A tryptophan sits in a loop of the target, a DUF4259 domain-containing protein from Janibacter, with acidic residues and the face of a helix nearby. This is the site approached by a 92-residue minibinder. All structures and binding effects here are computational predictions, with no experiment behind them.

Target sequence: MILDEVLSAVQDDWVAEVEIYSLCLEAMSEEAGHDPDPVDVRAAAIEVAAGGVEQGLLVAGDLTRSGFVAWDLSPQESVARLREAWLGAAHPDVDWGEVAWFDSTEAGDARAGQSTSHS

Starting binder: SIIFMRVYRFRLSDGEIYRLLLRQTSDGHIEVTLLLPDLTKITVTSPMPVSGSREALEEVFEELLEQLLEAAEIADDEEELIELMEEIIESQ

In silico complex, binder last:
Amino acid sequence: MILDEVLSAVQDDWVAEVEIYSLCLEAMSEEAGHDPDPVDVRAAAIEVAAGGVEQGLLVAGDLTRSGFVAWDLSPQESVARLREAWLGAAHPDVDWGEVAWFDSTEAGDARAGQSTSHS
Amino acid sequence: SIIFMRVYRFRLSDGEIYRLLLRQTSDGHIEVTLLLPDLTKITVTSPMPVSGSREALEEVFEELLEQLLEAAEIADDEEELIELMEEIIESQ
């Protein structure tokens, strides 16, 4: 599951949207045996990020010099914001933090531990 | 076109996390963006474009990534990492 790879990555440090795109690109390339359309990769990455936020596993926000600052939005509002920003970007494979940064929730941390079986 | 993309994280000897974004520009050049711990972005673009089969481009990107990761192991600090990265990319 791509979401589980995101949750694992966030245990080490905050994750940007482009990292989710990259994980989706790698998985879709391997499954298809050829390069997927960047528009399709963006769509998949949006659904991974949205799913993580909707399930209460991820929090969307901004990364600042003083650390991660969660958006002051409900999960549904955060999903709407990240969809609008990503779909509105000039290129599907956006740059570091152009759309959002992500931290994990307590539930997200617990799920990451179950995925490794060594938590 | 952004056909090839690689994202990497690594921890330098200073204990901080650095992030790399490697991709091909629409005109075929290799572009590398290093995200520093203070969120400053350093972008370096190869002087020559790269072309070839998908397999050939994959080999170029894998070799480049290997060189960048070796630089990360050698670098004593952020400044040296940036200098090594610039040297590697500008030789492409």

The tryptophan is the target's Trp96, and the binder meets it mainly with side chains from a β-sheet. Each mutant carries substitutions in the binder and is compared with the working design, the best one so far.

## Mutant 1: I2K and V7Y

The binder's Ile2, in a loop, has no steady contact, while Val7 on the first strand rests against the target's Glu19, Ser22 and Trp96. Incorporating I2K and V7Y is predicted to reduce affinity sharply. Lys2 finds no partner, and Tyr7 keeps only the target's Glu19. The ring may be too bulky here, though the two substitutions are not tested apart.

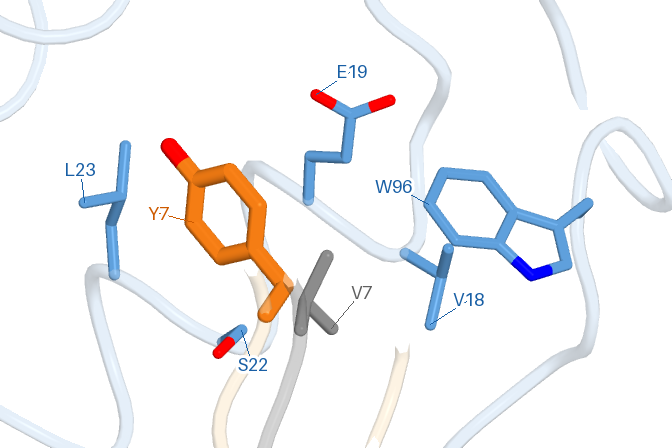
V7Y beside the target's Glu19, Ser22 and Trp96, with the old side chain gray, the new one orange and target residues blue. These views use one predicted model apiece and draw its polar contacts as dashes; only those that persist from model to model count as bonds in the text.

## Mutant 2: R9L and R23E

The binder's Arg9, on the first strand, forms a salt bridge with the target's Glu19 and hydrogen-bonds to the backbone of its Ala9, Asp13 and Trp14. Arg23, on the second strand, pairs with the target's Asp93 and Asp95. Predicted binding after R9L and R23E is greatly reduced. No reliable pose emerges, plausibly because positive charges facing an acidic surface give way to a neutral and a negative group.

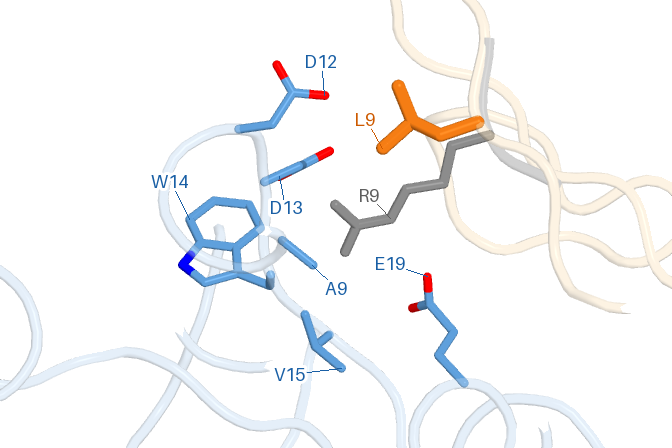
R9L, laid onto the earlier pose, near the target's Asp13, Trp14 and Glu19.

## Mutant 3: I3Q and R23N

The binder's Ile3, in the opening loop, grazes the target's Asp35, and Arg23 holds its Asp93 and Asp95. The binder bearing I3Q and R23N is expected to engage the target less tightly than the working design. Gln3 gains a backbone hydrogen bond to Asp35, but Asn23 has no lasting contact. The lost salt bridges probably outweigh the gain.

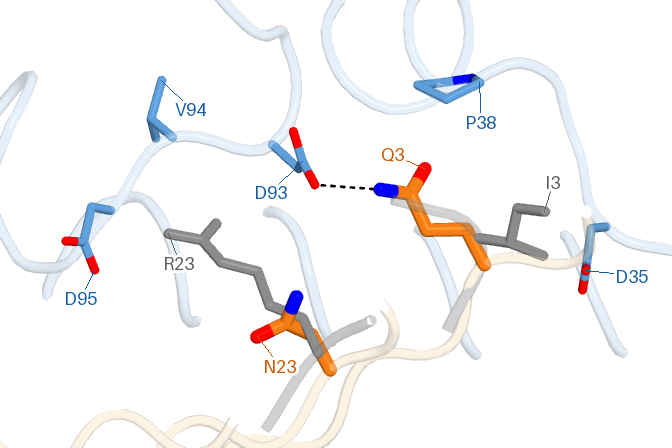
I3Q and R23N with the target's Asp35, Asp93 and Asp95.

## Mutant 4: I2V and E90K

Neither the binder's Ile2 nor Glu90, on its second helix, steadily touches the target. If I2V and E90K are applied, modelled binding stays about flat. Val2 only brushes the target's Asp35, and Lys90 meets nothing. Positive charge away from the interface seems to add little.

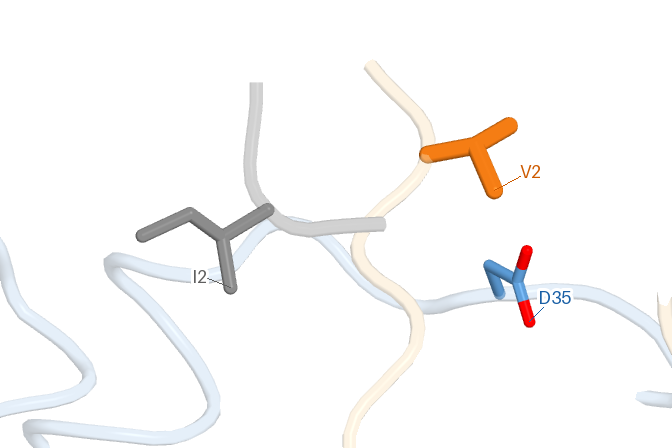
I2V near the target's Asp35, with the old binder laid onto the new pose.

## Mutant 5: V7I and I17R

The binder's Val7 lies against the target's Glu19, Ser22 and Trp96, while Ile17, on the second strand, just reaches its Asp12 and Asp13. Together, V7I and I17R favor binding in the prediction, and this becomes the working design.

Ile7 keeps valine's contacts and adds the target's Val18, and Arg17 forms a salt bridge with Asp13. Either could help: one adds a little nonpolar surface, the other complements a charge. Elsewhere, the binder's Ile3 now meets the target's Leu25 and Thr33 meets Trp96, while the binder's Arg9 lets go of Asp13 and Lys41 loses its salt bridge to Asp95.

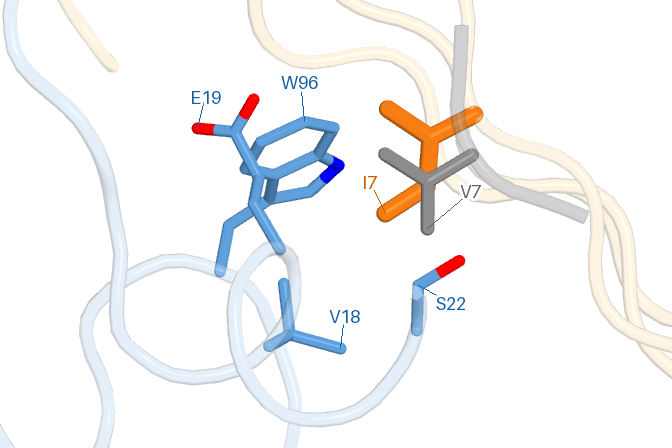
V7I among the target's Val18, Glu19, Ser22 and Trp96.

## Mutant 6: R9E and K41E

The binder's Arg9 now pairs with the target's Asp12 and Glu19. Lys41, on the fourth strand, lies on the target's Trp96 and hydrogen-bonds to its backbone. According to the prediction, R9E and K41E make the binder much worse at holding the target. Glu9 ends up close to the target's Asp13 and Glu19, and Glu41 close to its Asp95, so repulsion between like charges is the likely cause.

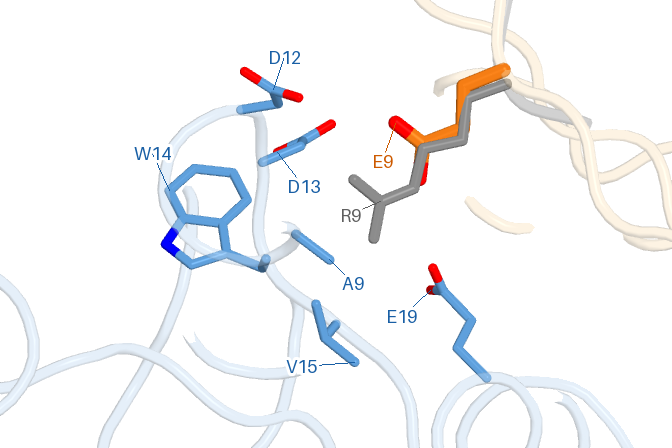
R9E near the target's Asp12, Asp13 and Glu19.

## Mutant 7: L21T and K41I

The binder's Leu21, on the second strand, touches the target's Val18 and Trp96, and Lys41 also contacts Trp96. Incorporating L21T and K41I is not expected to alter affinity appreciably. Thr21 hydrogen-bonds to Trp96, while Ile41 only skims the target's Asp95 and Trp96. A gain may offset a loss, or both positions may simply tolerate these side chains.

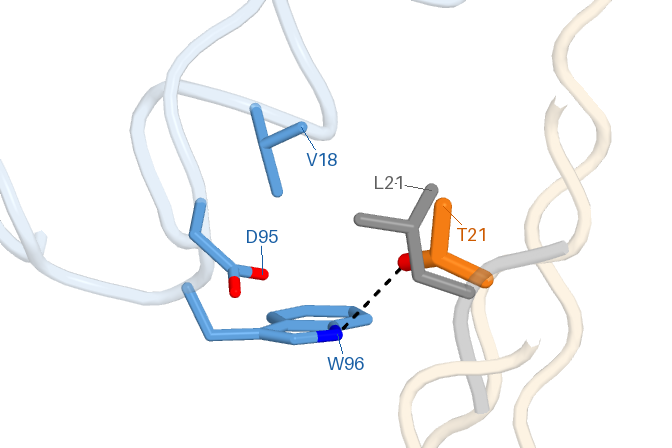
L21T beside the target's Val18, Asp95 and Trp96.

## Mutant 8: M5L and L39E

The binder's Met5, on the first strand, spans the target's Val18, Tyr21, Ser22 and Asp93. Leu39, on the fourth, rests on its Leu63 and Thr64. Computed binding after M5L and L39E is much weaker. Leu5 retains only Tyr21 and Ser22, and Glu39 keeps the same neighbors. Leucine may lack methionine's reach, and a carboxylate is probably a poor partner for the target's Leu63.

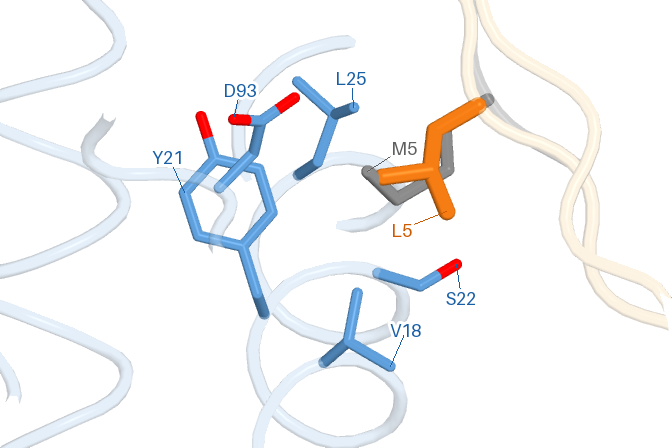
M5L facing the target's Val18, Tyr21, Ser22 and Asp93.

## Mutant 9: R9K and T33V

The binder's Arg9 bonds with the target's Asp12 and Glu19 and the backbone of its Ala9 and Trp14. Thr33, on the third strand, leans on the target's Trp96. The binder bearing R9K and T33V is predicted to engage the target far more tightly, and it becomes the working design.

Lys9 bridges the target's Asp13 and Glu19, keeps the Trp14 backbone bond and touches Trp96. Val33 stays against Trp96 and adds a backbone hydrogen bond to it, while the binder's Arg17 gains one to the target's Asp12. Lysine may fit between the acids better, and valine's methyl may suit the tryptophan better than threonine's hydroxyl, but their contributions cannot be separated.

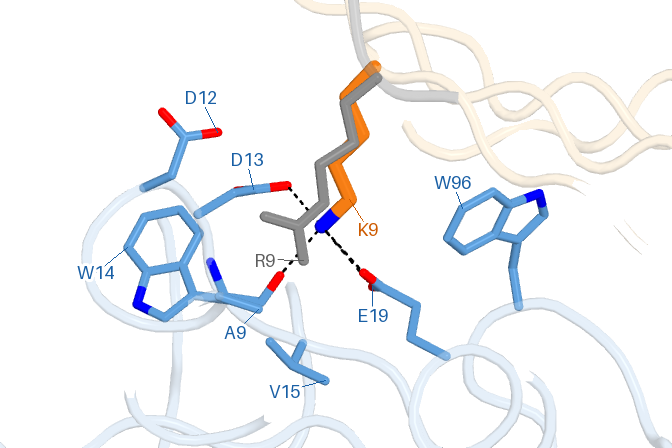
R9K among the target's Asp13, Trp14, Glu19 and Trp96.

## Mutant 10: I7K and R17H

The binder's Ile7 contacts the target's Val18, Glu19 and Trp96, and Arg17 holds its Asp12 and Asp13. If I7K and R17H are applied, predicted binding drops steeply. Lys7 forms salt bridges with Asp13 and Glu19 and takes over the bond to the target's Trp14 backbone from the binder's Lys9. His17 loses steady contact. The new lysine may merely compete with its neighbor, leaving the loss of Arg17 unpaid.

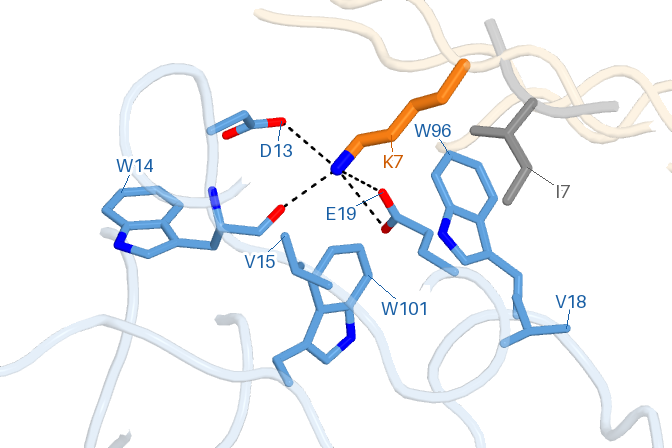
I7K near the target's Asp13, Trp14, Glu19 and Trp96.

## Mutant 11: M5K and L35V

The binder's Met5 covers the target's helix at Val18, Tyr21 and Ser22, while Leu35, on the third strand, meets its Trp96 and Trp101. In the model, M5K and L35V strongly disfavor binding. The binder cannot be placed with confidence, so any explanation is tentative: lysine brings charge to a largely uncharged patch, and valine may fall short of the tryptophans.

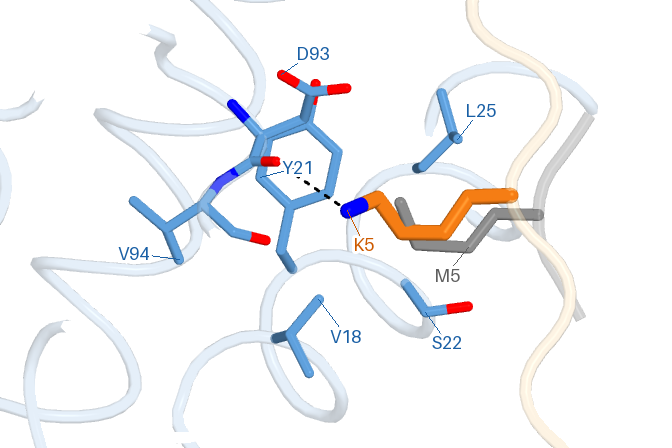
M5K with the target's Val18, Tyr21 and Ser22.

## Mutant 12: M5F and R17E

The binder's Met5 lies along the same helix, and Arg17 pairs with the target's Asp13. According to the prediction, M5F and R17E leave the binder far worse at holding the target. Phe5 touches only the target's Val18 and Ser22, Glu17 has no steady partner, and the binder's Lys9 loses its bonds to the target's Trp14 and Glu19. A rigid ring and a reversed charge could each be responsible.

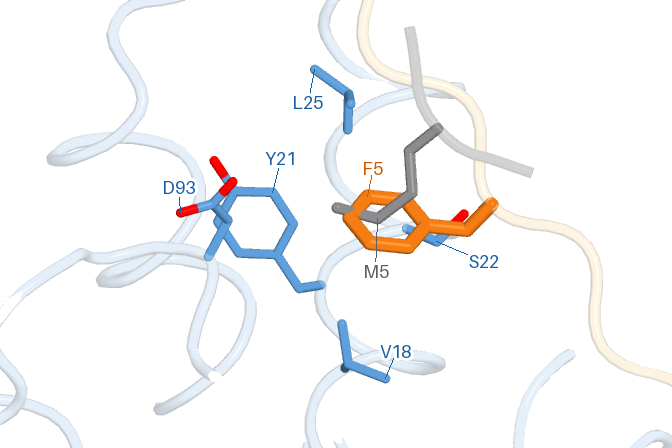
M5F against the target's Val18, Tyr21 and Ser22.

## Mutant 13: R19A and L35F

The binder's Arg19, on the second strand, forms a salt bridge with the target's Asp13 and lies against its Trp96. Leu35 touches the target's Trp96 and Trp101. Incorporating R19A and L35F is expected to cut affinity heavily. The pose becomes uncertain. Alanine removes both charge and reach, and phenylalanine may crowd the tryptophans.

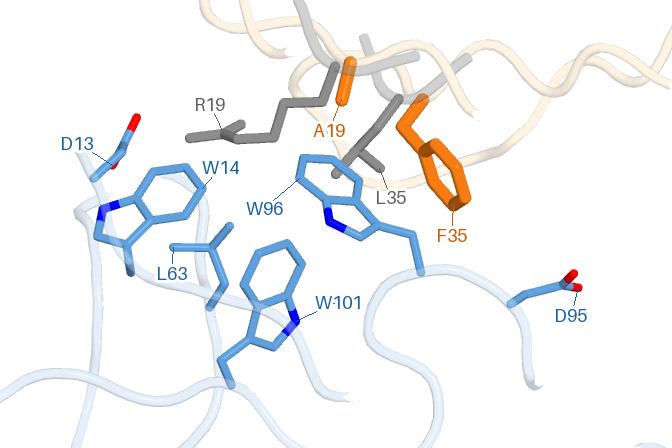
R19A and L35F near the target's Asp13, Trp96 and Trp101.

## Mutant 14: R19Q and L39M

The binder's Arg19 links the target's Asp13 and Trp96, and Leu39 sits on its Leu63 and Thr64. Modelled binding after R19Q and L39M is greatly reduced. Met39 keeps leucine's partners. Gln19 still touches Asp13 and Trp96 and hydrogen-bonds to the target's Trp14 backbone, but neither it nor the binder's Lys9 now forms a salt bridge with Asp13. Neutral hydrogen bonds seem a poor replacement for that charge pairing.

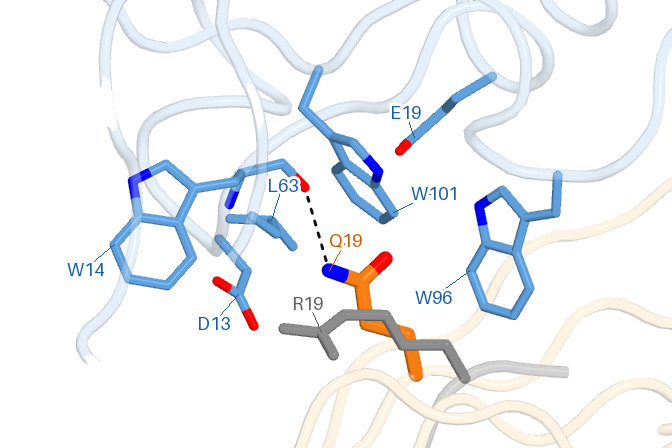
R19Q beside the target's Asp13, Trp14 and Trp96.

## Mutant 15: I2M and R19P

The binder's Ile2 grazes the target's Asp35, while Arg19 contacts its Asp13 and Trp96. The binder bearing I2M and R19P is predicted to engage the target less tightly. Met2 gains a backbone hydrogen bond to Asp35, and Pro19 keeps Trp96 but loses Asp13. The missing salt bridge is again a likely cost. The contacts do not clearly explain why proline, usually awkward in a strand, accompanies a smaller drop than glutamine.

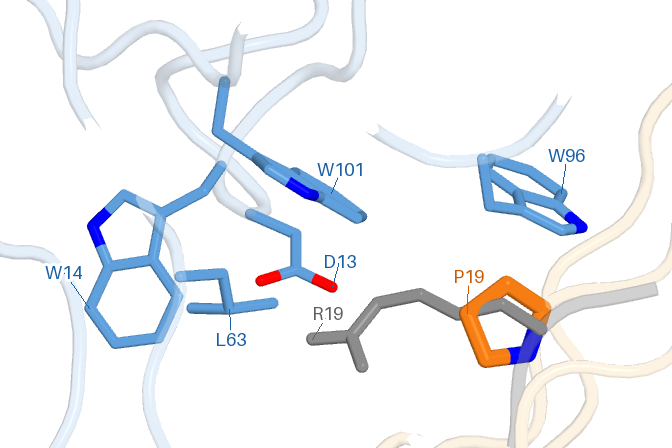
R19P near the target's Asp13 and Trp96.

## Mutant 16: I3V and L21S

The binder's Ile3 touches the target's Leu25, and Leu21 touches its Val18 and Trp96. If I3V and L21S are applied, computed binding goes up, and this mutant becomes the working design.

Val3 keeps Leu25, adds the target's Asp35 and Pro38, and makes a backbone hydrogen bond to Asp35. Ser21 touches Trp96 and hydrogen-bonds to it. Smaller side chains may let the sheet settle more snugly. Threonine made a similar bond in mutant 7 with no net gain, so the hydroxyl alone cannot be credited.

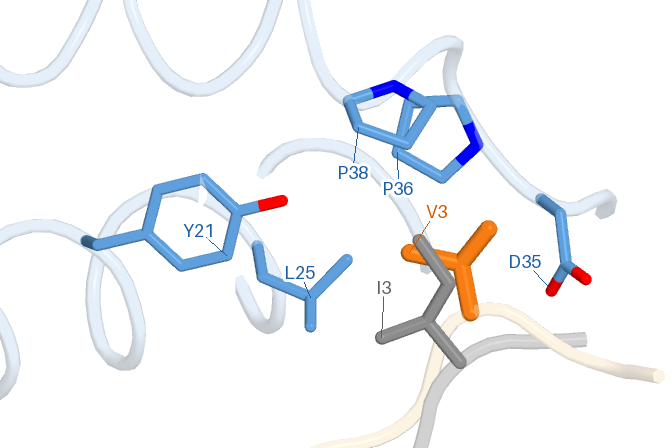
I3V among the target's Leu25, Asp35 and Pro38.

## Mutant 17: K9M and R19M

The binder's Lys9 bridges the target's Asp13 and Glu19, and Arg19 pairs with Asp13 while touching the target's Trp96 and Trp101. Together, K9M and R19M strongly disfavor binding in the prediction. Met9 keeps only Asp13 and Met19 only the tryptophans. The pose shifts, and the binder's Val3 leaves the target's Leu25 and Asp35. Methionine offers length without charge, which suggests that the charges help position the whole binder.

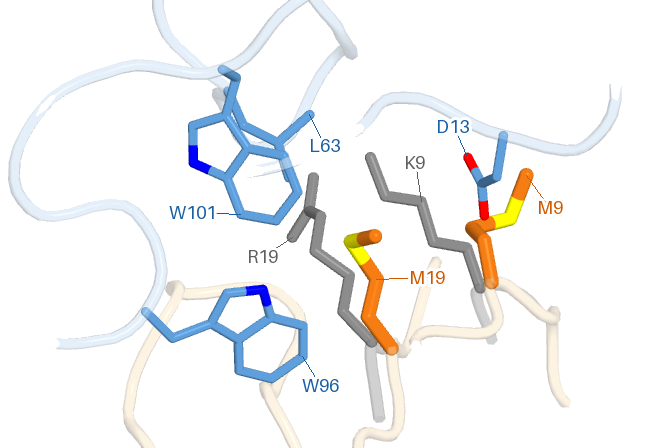
K9M and R19M near the target's Asp13, Trp96 and Trp101, with the old binder laid onto the new pose.

## Mutant 18: M5F and K41W

The binder's Met5 contacts the target's Val18, Tyr21 and Ser22. Lys41 now pairs with the target's Asp95 and bonds to its Trp96 backbone. According to the prediction, M5F and K41W make the binder much worse at holding the target. Phe5 trades Ser22 for the target's Leu25. Trp41 touches the target's Asp95, Trp96 and Glu98 without lysine's polar bonds, and the binder's Ser21 switches its hydrogen bond from Trp96 to Asp95. Since isoleucine was tolerated at position 41, added bulk at either site may matter more than lost charge.

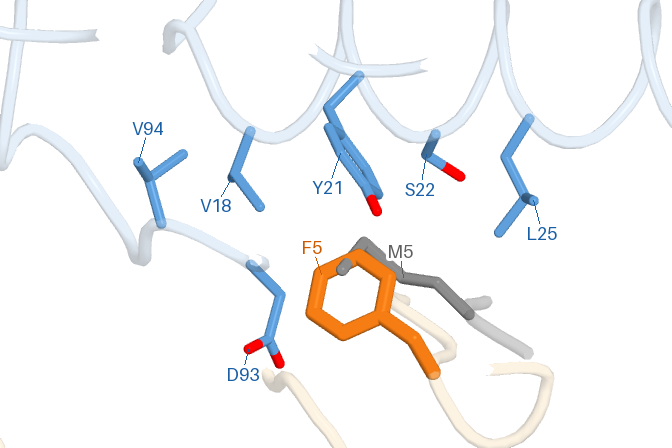
M5F with the target's Val18, Tyr21, Ser22 and Leu25.

## Mutant 19: I7F and R23Y

The binder's Ile7 rests on the target's Glu19 and Trp96. Arg23 pairs with the target's Asp93 and bonds to the backbone of its Asp93 and Val94. Incorporating I7F and R23Y is predicted to lower affinity greatly. Phe7 adds the target's Val18 and Ser22, but Tyr23 has no steady contact, and the binder's Val3 loses some of its hold. Extra packing apparently cannot replace the arginine, and the ring at position 7 may itself push the sheet out of place.

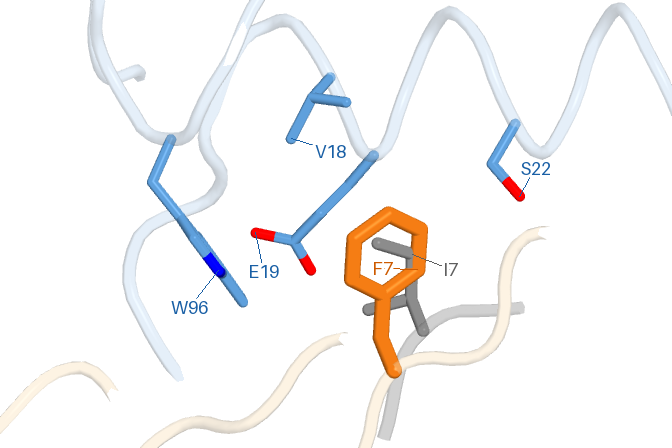
I7F among the target's Val18, Glu19, Ser22 and Trp96.

## The final design

The best design is mutant 16, which carries I3V, V7I, R9K, I17R, L21S and T33V. Its interface is modelled with confidence, and it is predicted to bind far better than the starting design.

Final binder: SIVFMRIYKFRLSDGERYRLSLRQTSDGHIEVVLLLPDLTKITVTSPMPVSGSREALEEVFEELLEQLLEAAEIADDEEELIELMEEIIESQ

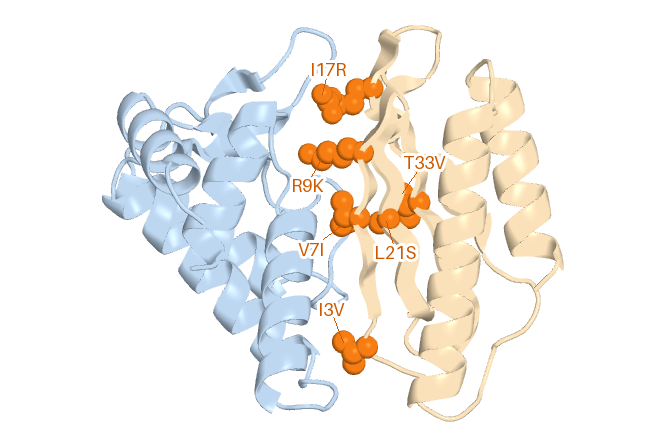
The final complex, with the target pale blue, the binder pale orange and side chains that differ from the start shown as orange spheres.

## What this target wants

Because substitutions come in pairs, preferences at single positions remain inferences. The predictions favor positive charge placed directly against the target's acids: binder Lys9, Arg17 and Arg19 around the target's Asp12, Asp13 and Glu19, and binder Arg23 at its Asp93. Binder Lys41 pairs with the target's Asp95 but appears more replaceable.

Around the target's Trp96, they favor modest aliphatic side chains, namely binder Ile7, Val33 and Leu35, with a small serine at position 21. The target's helix at Val18, Tyr21 and Ser22 is best served by the binder's flexible Met5. At the edges, binder Val3 fits by the target's Leu25 and Pro38, and binder Leu39 by its Leu63 and Thr64.

The predictions argue against neutral or acidic residues at binder positions 9, 17, 19 and 23, against acid at 39 or 41, against lysine at 5 or 7, and against aromatic rings at 5, 7, 35 or 41.